# A nanobody against RusA, mutation by mutation

The target is the crossover junction endodeoxyribonuclease RusA.

Target sequence: MTERIEFVLPYPPTVNTYWRRRGSTYFVSKAGERYRRDVALIVRQQRLKLNLSGRLAIKIIAEPPDKRRRDLDNILKAPLDALTHAGLLIDDEQFDEINIVRGQRVPGGRLGVKIYKIESE

Starting nanobody, numbered sequentially along the chain shown: EVQLVESGGGLVQAGGSLGLSCSASGLLSSIYYSGWYRQAPGKQREFVARIFSDGSTDYADTVKGRFTISRDNAKNTVYLQMNSLKPEDTAVYYCSSLDWDFDDYWGQGTLVTVSS

Folding the sequences together gives this model.
């Protein structure tokens, strides 16, 4: 039974870089579109277009590309949006548990991602 | 208890090759990455190479093109192939793994000596 999905994503743009604002509406920026595309390729290559249903948990190990201080919550939205857009899950509202920690710096940056179903329900 | 056991260390001439392996025993959680670090006498421990659960790899600049990390999931074993060895590669090499609960595991180390 495949209960867990583990993979690596590129380090995401921040929330302020991922979305752009025009008047009172938001749209995905050029950087956001590229991130979506990169994530979609990974999801397809690893055969992860699963449209997971039900309640989910996600663990993220964020490995930043440099020494700049970055708020963990500012990097969270882009990967959730991109994974939803790529078809791994239906809606990022499905996550009942989110655990994100800062790991070590690595060249280019990296996100370790683990997603699993919450089976106590 | 989880134990990581390195093997394959020894004495080798400069320009030569050596293969290291790291076997895990005991109950091991789902692993995010496994890798190799090294520590030369009087120096700080430094990153060498690691392999992630999805098969992607990462190398220190000082070893790129000379060292190759690989994994055999059936044997729960990680390998480091070291080619074109230099005296500067002399160190104790440690196997390490990080699991998804953020616990790390370390081996006791294996000595690699590269003579000129």

Every structure and every outcome described here was computed, not measured in an experiment.

## Y32 and R50, facing the target's E63

The first mutant carries Y32->L in CDR1. It is disfavored by the calculation, and the starting nanobody remains the working design. Y32 packs on I61, E63 and G112 of the target, and its side chain hydrogen-bonds to E63 and to the backbone of G112. The pose of L32 is too uncertain to read. Leucine is greasy enough to pack but cannot form a side-chain hydrogen bond, which probably accounts for some of the loss.

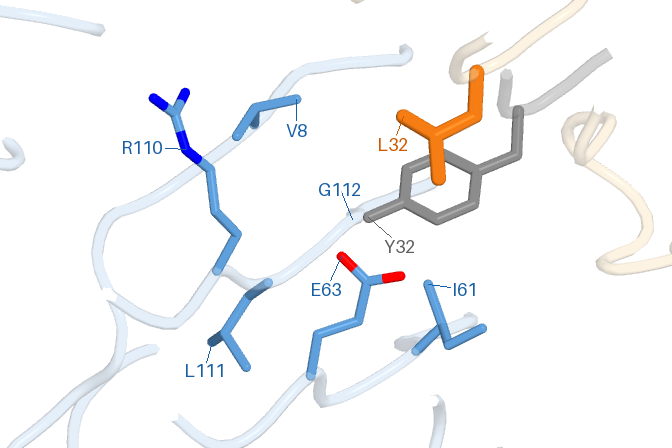
Close-up of Y32->L near the target's I61, E63 and G112, with the old side chain in gray, the new one in orange and the target's residues in blue. Throughout, dashed lines are the polar contacts of just the one model drawn; the description keeps to bonds found in a majority of the models.

The same position next receives Y32->N. This is also a poorer predicted binder than the working design, which stays unchanged. Asparagine is the reverse test of leucine: it can hydrogen-bond, but it is small and has no aromatic ring to cover I61 and G112. The model does not place N32 reliably, so the likeliest reading is that polarity alone is not enough here.

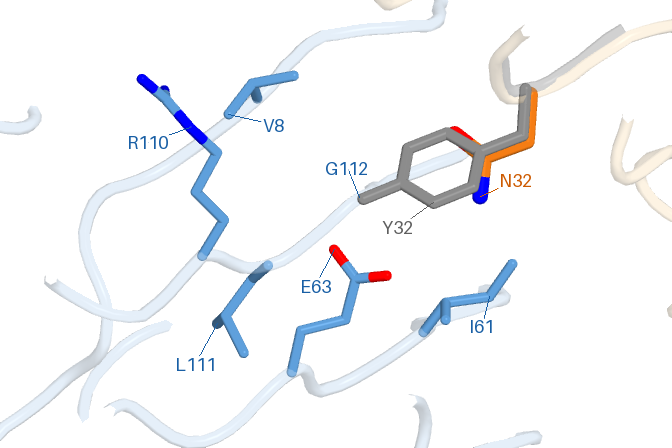
Close-up of Y32->N, with the target's I61, E63 and G112 among the residues drawn.

In CDR2, the mutation is R50->Y. The calculation disfavors it, and R50 is kept. R50 forms a salt bridge with the target's E63, although it also sits close to R110, a like charge. Tyrosine would ease that clash but gives up the positive charge. With no dependable pose for Y50, the inference is simply that pairing with E63 matters more than relief from R110.

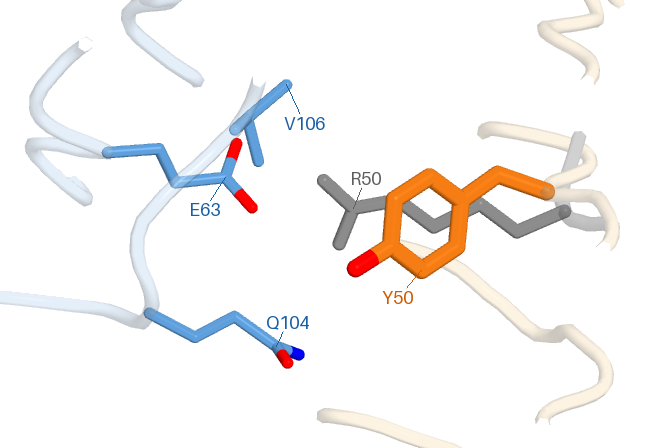
Close-up of R50->Y beside the target's E63, Q104 and V106.

## CDR1 and CDR2 across the target's E6, V8 and R110

This mutant combines Y32->S, F52->D and T57->G. It is a far poorer predicted binder, and the working design does not change. Besides the Y32 contacts, it puts at risk F52, which packs on the target's V8 and R110; T57 only grazes R110. None of the three new residues has a trustworthy placement. Two aromatic side chains are replaced by small or charged ones, so lost packing is a reasonable suspect, but the shares cannot be separated.

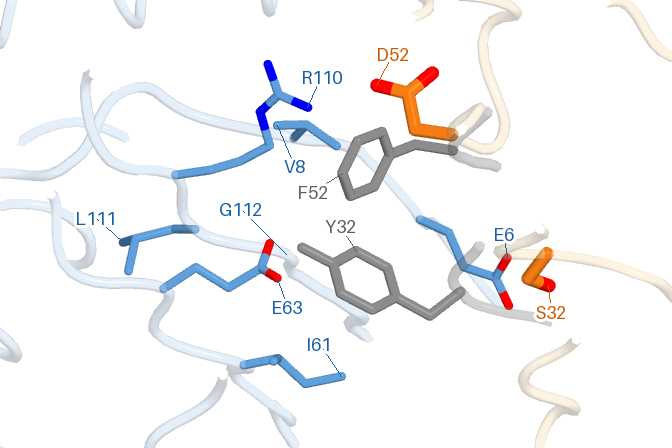
Close-up of Y32->S/F52->D, laid onto the earlier design's pose, near the target's V8, E63, R110 and G112.

D54->I is tried alone. The result is a poorer predicted binder, and D54 stays. In the working design this CDR2 side chain hydrogen-bonds to the backbone of V8 on the target and also packs against V8. Isoleucine could suit the greasy side of V8 but cannot make the hydrogen bond, a plausible cause of the drop. Its own position is not confidently modelled.

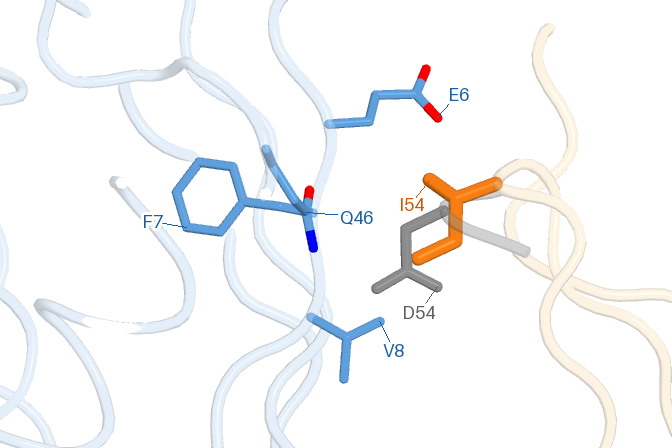
Close-up of D54->I near the target's E6, F7, V8 and Q46.

S30->T, Y32->R and R50->G are made together. The calculation strongly disfavors the combination, and none of it is carried forward. S30 hydrogen-bonds to the target's E6, while Y32 and R50 both engage E63. R32 brings a positive charge into the region, but G50 removes one that was already paired. That exchange apparently does not pay, though the model settles on no clear pose and the blame cannot be divided.

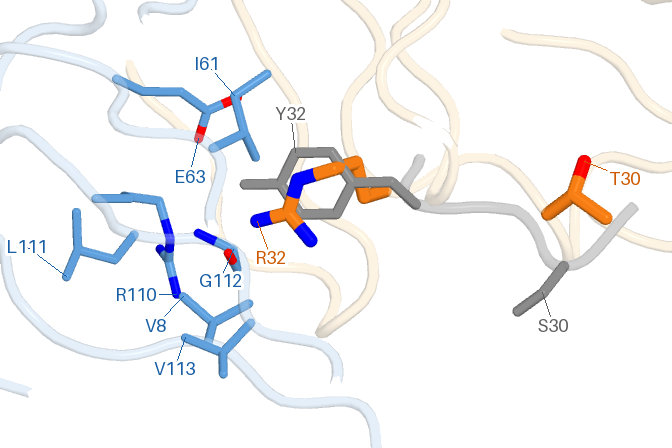
Close-up of S30->T/Y32->R near the target's I61, E63, R110 and G112.

Another single mutation at the tyrosine is Y32->E. It is strongly disfavored by the calculation, a larger drop than either leucine or asparagine gives alone, and Y32 is retained. The new side chain is acidic, and the residue Y32 contacts most fully on the target, E63, is acidic too. Repulsion between them is a likely reason for the extra penalty, even though E32 cannot be placed with confidence.

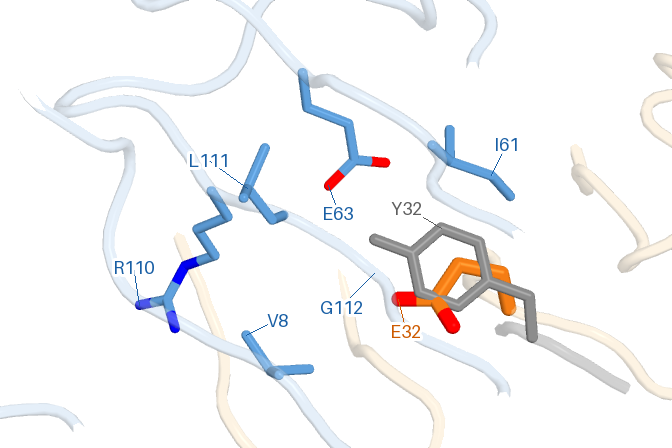
Close-up of Y32->E, with the target's I61, E63, R110 and G112 among the residues drawn.

The next mutant joins Y33->N, S53->R and D54->I. It is a poorer predicted binder than the working design, which again stands. Y33 and S53 make only marginal contact with the target, at E63 and E6 respectively, whereas D54 holds V8. An arginine at 53 might be expected to attract the acidic E6, but any such gain does not rescue the set. D54->I is already disfavored alone, so it may account for much of this result; the poses are too unsure to say more.

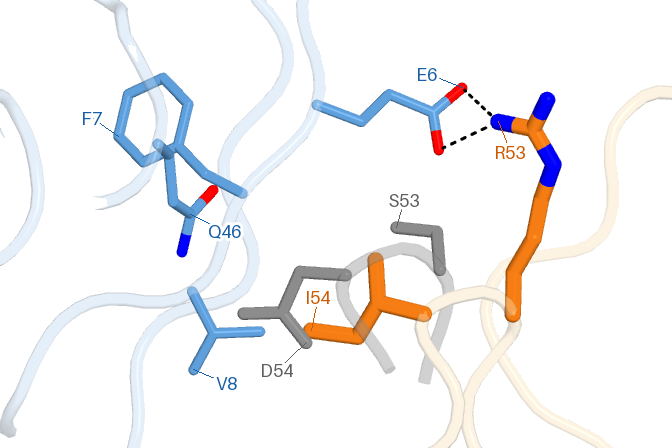
Close-up of S53->R/D54->I near the target's E6, F7, V8 and Q46.

Y32->L, F52->L and D54->E come as a trio. The trio is disfavored, and the working design keeps all three original residues. L52 is still hydrophobic and E54 is still acidic, so the sharpest change of character is at position 32, where leucine also loses out alone. That makes Y32->L a probable contributor, but nothing isolates the other two, and no new contacts can be read with confidence.

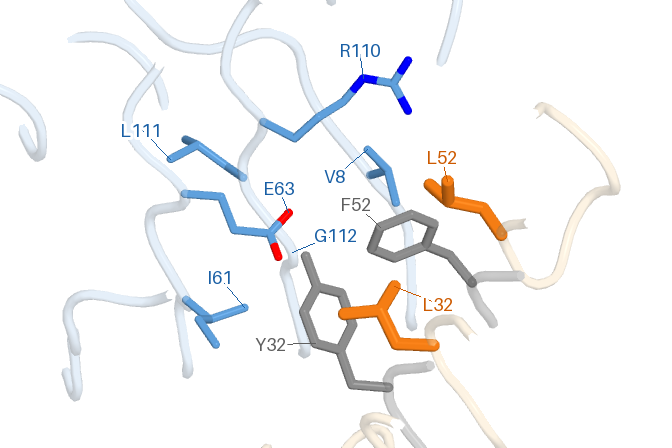
Close-up of Y32->L/F52->L near the target's V8, I61, E63, R110 and G112.

R50->F returns to the arginine opposite E63. As a predicted binder it is poorer, and R50 remains. Phenylalanine, like tyrosine, is a large aromatic without a positive charge, and both are disfavored. The shared defect is the lost partner for the target's E63, so charge looks more important than bulk at this position. F50 itself has no reliable placement.

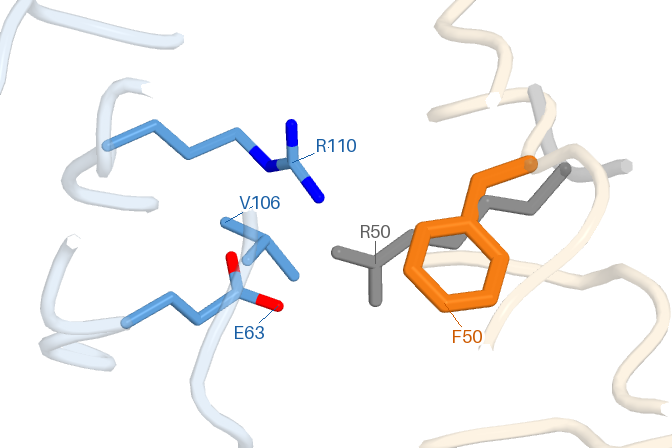
Close-up of R50->F beside the target's E63, V106 and R110.

## CDR3 along the target's K59, I61 and K114

In CDR3, D101->P is tested. The calculation disfavors it, and D101 is kept. This aspartate forms a salt bridge with K59 on the target. Proline carries no charge and cannot replace that pairing; it also stiffens the backbone, which could disturb the loop. Either effect fits the outcome, and the uncertain pose does not choose between them.

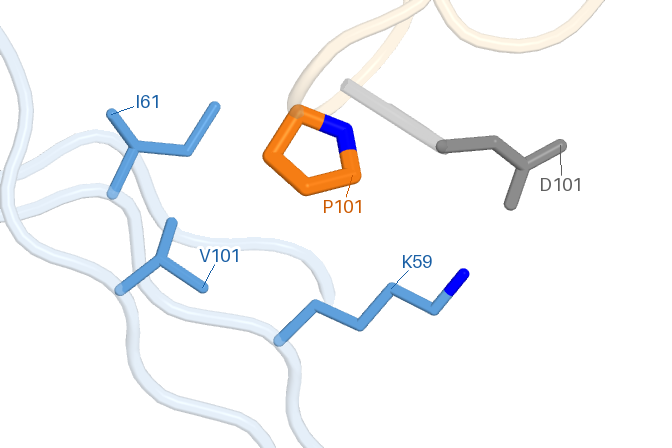
Close-up of D101->P, laid onto the earlier design's pose, near the target's K59, I61 and V101.

One residue earlier, the mutation is W100->F. The calculation strongly favors it, and it becomes the new working design. W100 packs on E6, I61, G112, V113 and K114 of the target; F100 keeps all of these except I61, which L98 now covers. Y37 gains a hydrogen bond to Q104, and Y32 gains packing on V8. There are costs: Y32 loses its hydrogen bond to the backbone of G112, F52 no longer packs on V8, and D54 loses its hydrogen bond there while still packing. A smaller aromatic may let the neighboring side chains settle better, but the contacts alone do not explain so large a gain.

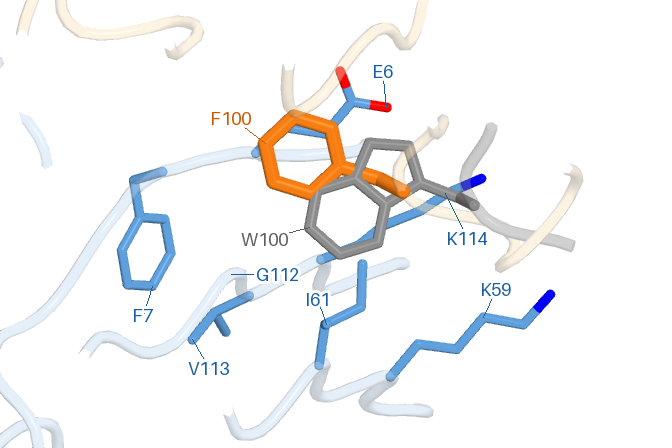
Close-up of W100->F, with the target's E6, I61, G112, V113 and K114 among the residues drawn.

## CDR2 and CDR3 around the target's R110 and I61

On the F100 background, F52->I, D99->S and D103->N are combined. The mutant is a better predicted binder, and all three mutations are carried forward. I52 still packs on the target's R110, S99 grazes I61 just as D99 did, and position 103 makes no steady contact before or after. The clearest gain lies elsewhere, a salt bridge from the binder's D58 to R110. Against it, Y32 gives up its packing on V8 and R50 again sits near R110. The new charge pairing may help, but which mutation deserves the credit is unknown.

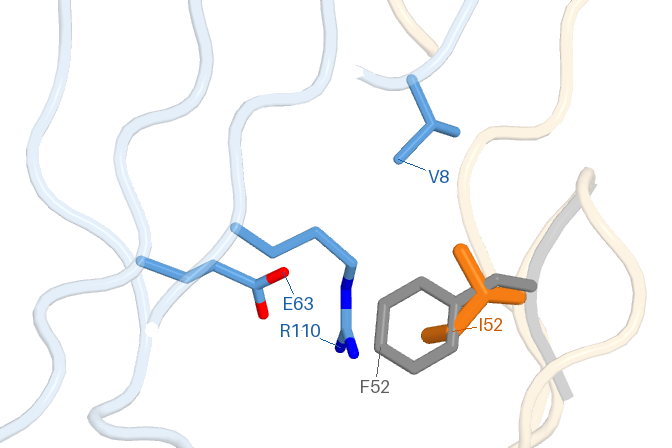
Close-up of F52->I near the target's V8, E63 and R110.

S34->V changes a CDR1 residue that has no steady contact with the target. The calculation rates it about level with the working design, which therefore stays as it is. V34 makes no steady contact either. The one listed difference is that S30 loses a hydrogen bond to the target's R4, and this seems to carry little weight in this setting. A position off the interface would be expected to have a small effect.

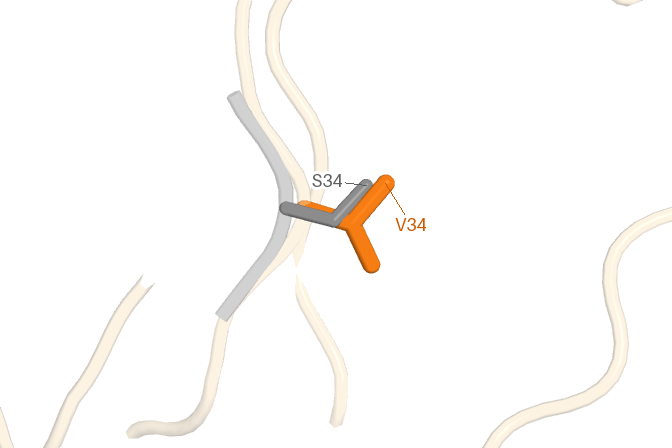
Close-up of S34->V, where no target residue lies close enough to be drawn.

## S30, D58 and the CDR3 tip

S30->T, S56->N and F102->W are introduced together. The calculation strongly disfavors them, and the working design holds. S30 hydrogen-bonds to the target's R4 and E6, but T30 only skims them. N56 loses a slight contact with R110. W102 keeps its packing on K59, I61, N99 and V101 but drops I60, while Y32 regains a hydrogen bond to the backbone of G112. These losses look modest beside the size of the drop, so the contacts explain it only in part.

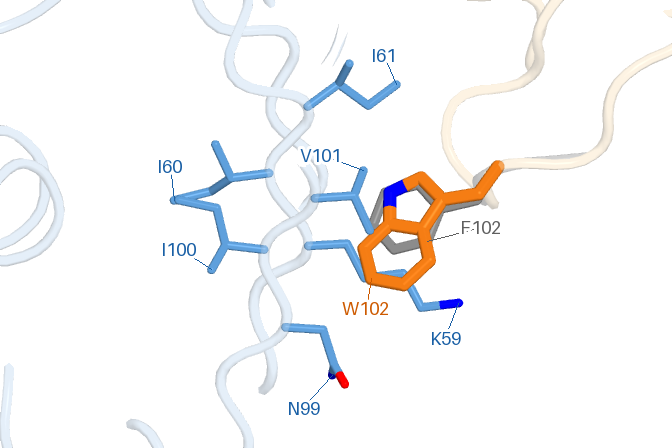
Close-up of F102->W near the target's K59, I60, I61, N99 and V101.

The next combination is D58->L, D101->Y and F102->L. It is a far poorer predicted binder, and nothing is carried forward. D58 pairs with the target's R110, and D101 with both K59 and K114, so two acidic side chains facing basic residues disappear at once. F102, which packs across K59, I60, I61, N99 and V101, also loses its ring. The loss of charge pairing is a likely factor, but the poses are unclear and the three effects remain entangled.

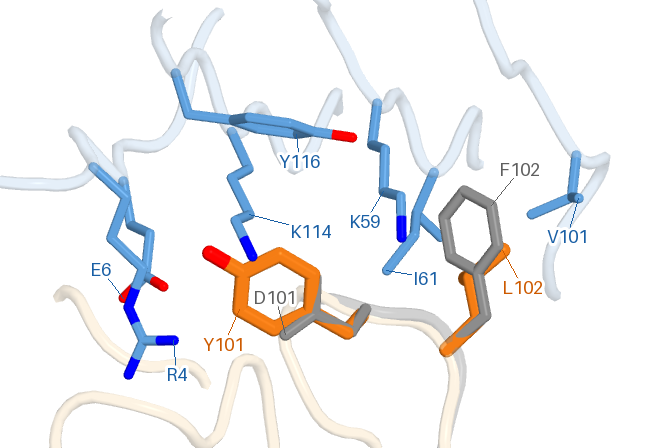
Close-up of D101->Y/F102->L, laid onto the earlier design's pose, near the target's K59, I61, V101 and K114.

S30->N, L98->N and F102->T are then made in one mutant. The calculation strongly disfavors it, and the working design is unchanged. L98 packs on the target's I61, and F102 covers the same residue and its neighbors. Both hydrophobic side chains become polar, which suits a greasy patch poorly and probably hurts. S30->N also puts the hydrogen bonds to R4 and E6 at risk, and the modelled poses are not firm enough to rank the three.

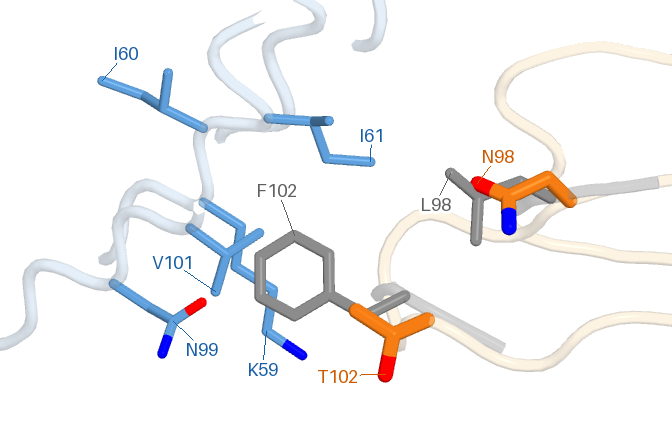
Close-up of L98->N/F102->T near the target's K59, I60, I61, N99 and V101.

## R50 and E63 in the new background

R50->Y is tried again, now with F100, I52, S99 and N103 in place. It is strongly disfavored, and R50 stays. The salt bridge to the target's E63 is once more what the mutation removes, and Y50 again lacks a confident placement. The drop is larger than the one the same mutation gives in the starting nanobody. The contacts do not show why, but the need for R50 persists across both backgrounds.

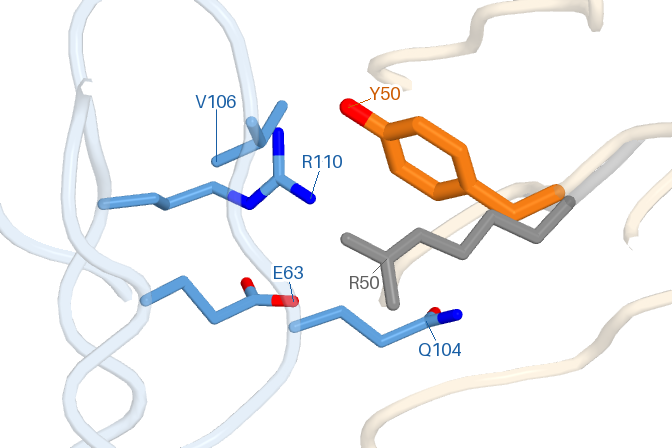
Close-up of R50->Y, laid onto the earlier design's pose, near the target's E63, Q104, V106 and R110.

## The overall best design

The best design is the starting nanobody with F52->I/D99->S/W100->F/D103->N. It is a far better predicted binder than the start, though its modelled interface carries only moderate confidence.

Best design: EVQLVESGGGLVQAGGSLGLSCSASGLLSSIYYSGWYRQAPGKQREFVARIISDGSTDYADTVKGRFTISRDNAKNTVYLQMNSLKPEDTAVYYCSSLSFDFNDYWGQGTLVTVSS

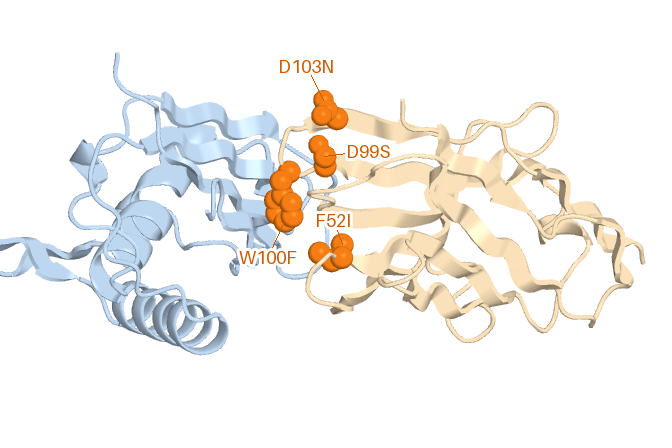
The whole final complex, with the target in pale blue, the binder in pale orange and the side chains that differ from the start as orange spheres.

## What this target wants from a binder

The predictions favor a tyrosine at 32, where the binder meets the target's I61, E63 and G112. The side chain there seems to need both an aromatic face and a polar group: leucine, asparagine and glutamate each fail alone, and an acid beside E63 is the worst of the three. At 50 they favor a positive charge for E63, since neither tyrosine nor phenylalanine can stand in for arginine.

Acidic residues suit the basic parts of the surface. D101 faces K59 and K114, and replacing it with proline is disfavored. D58 pairs with R110, but its loss is tested only in company. D54 is preferred to isoleucine next to V8, even where its hydrogen bond is no longer seen.

In CDR3, position 100 favors phenylalanine over the bulkier tryptophan. L98 and F102 cover the hydrophobic patch around I61, and the predictions lean toward keeping them hydrophobic, with F102 left as phenylalanine; every change there comes in a group, so this is less certain. The same caution applies to S30, whose replacements appear only in losing combinations. Position 52 accepts isoleucine within a favored set, so an aromatic is not essential there.

What to avoid, on this evidence, is removing a charge that already has a partner, placing an acid against E63, or putting polar side chains over I61.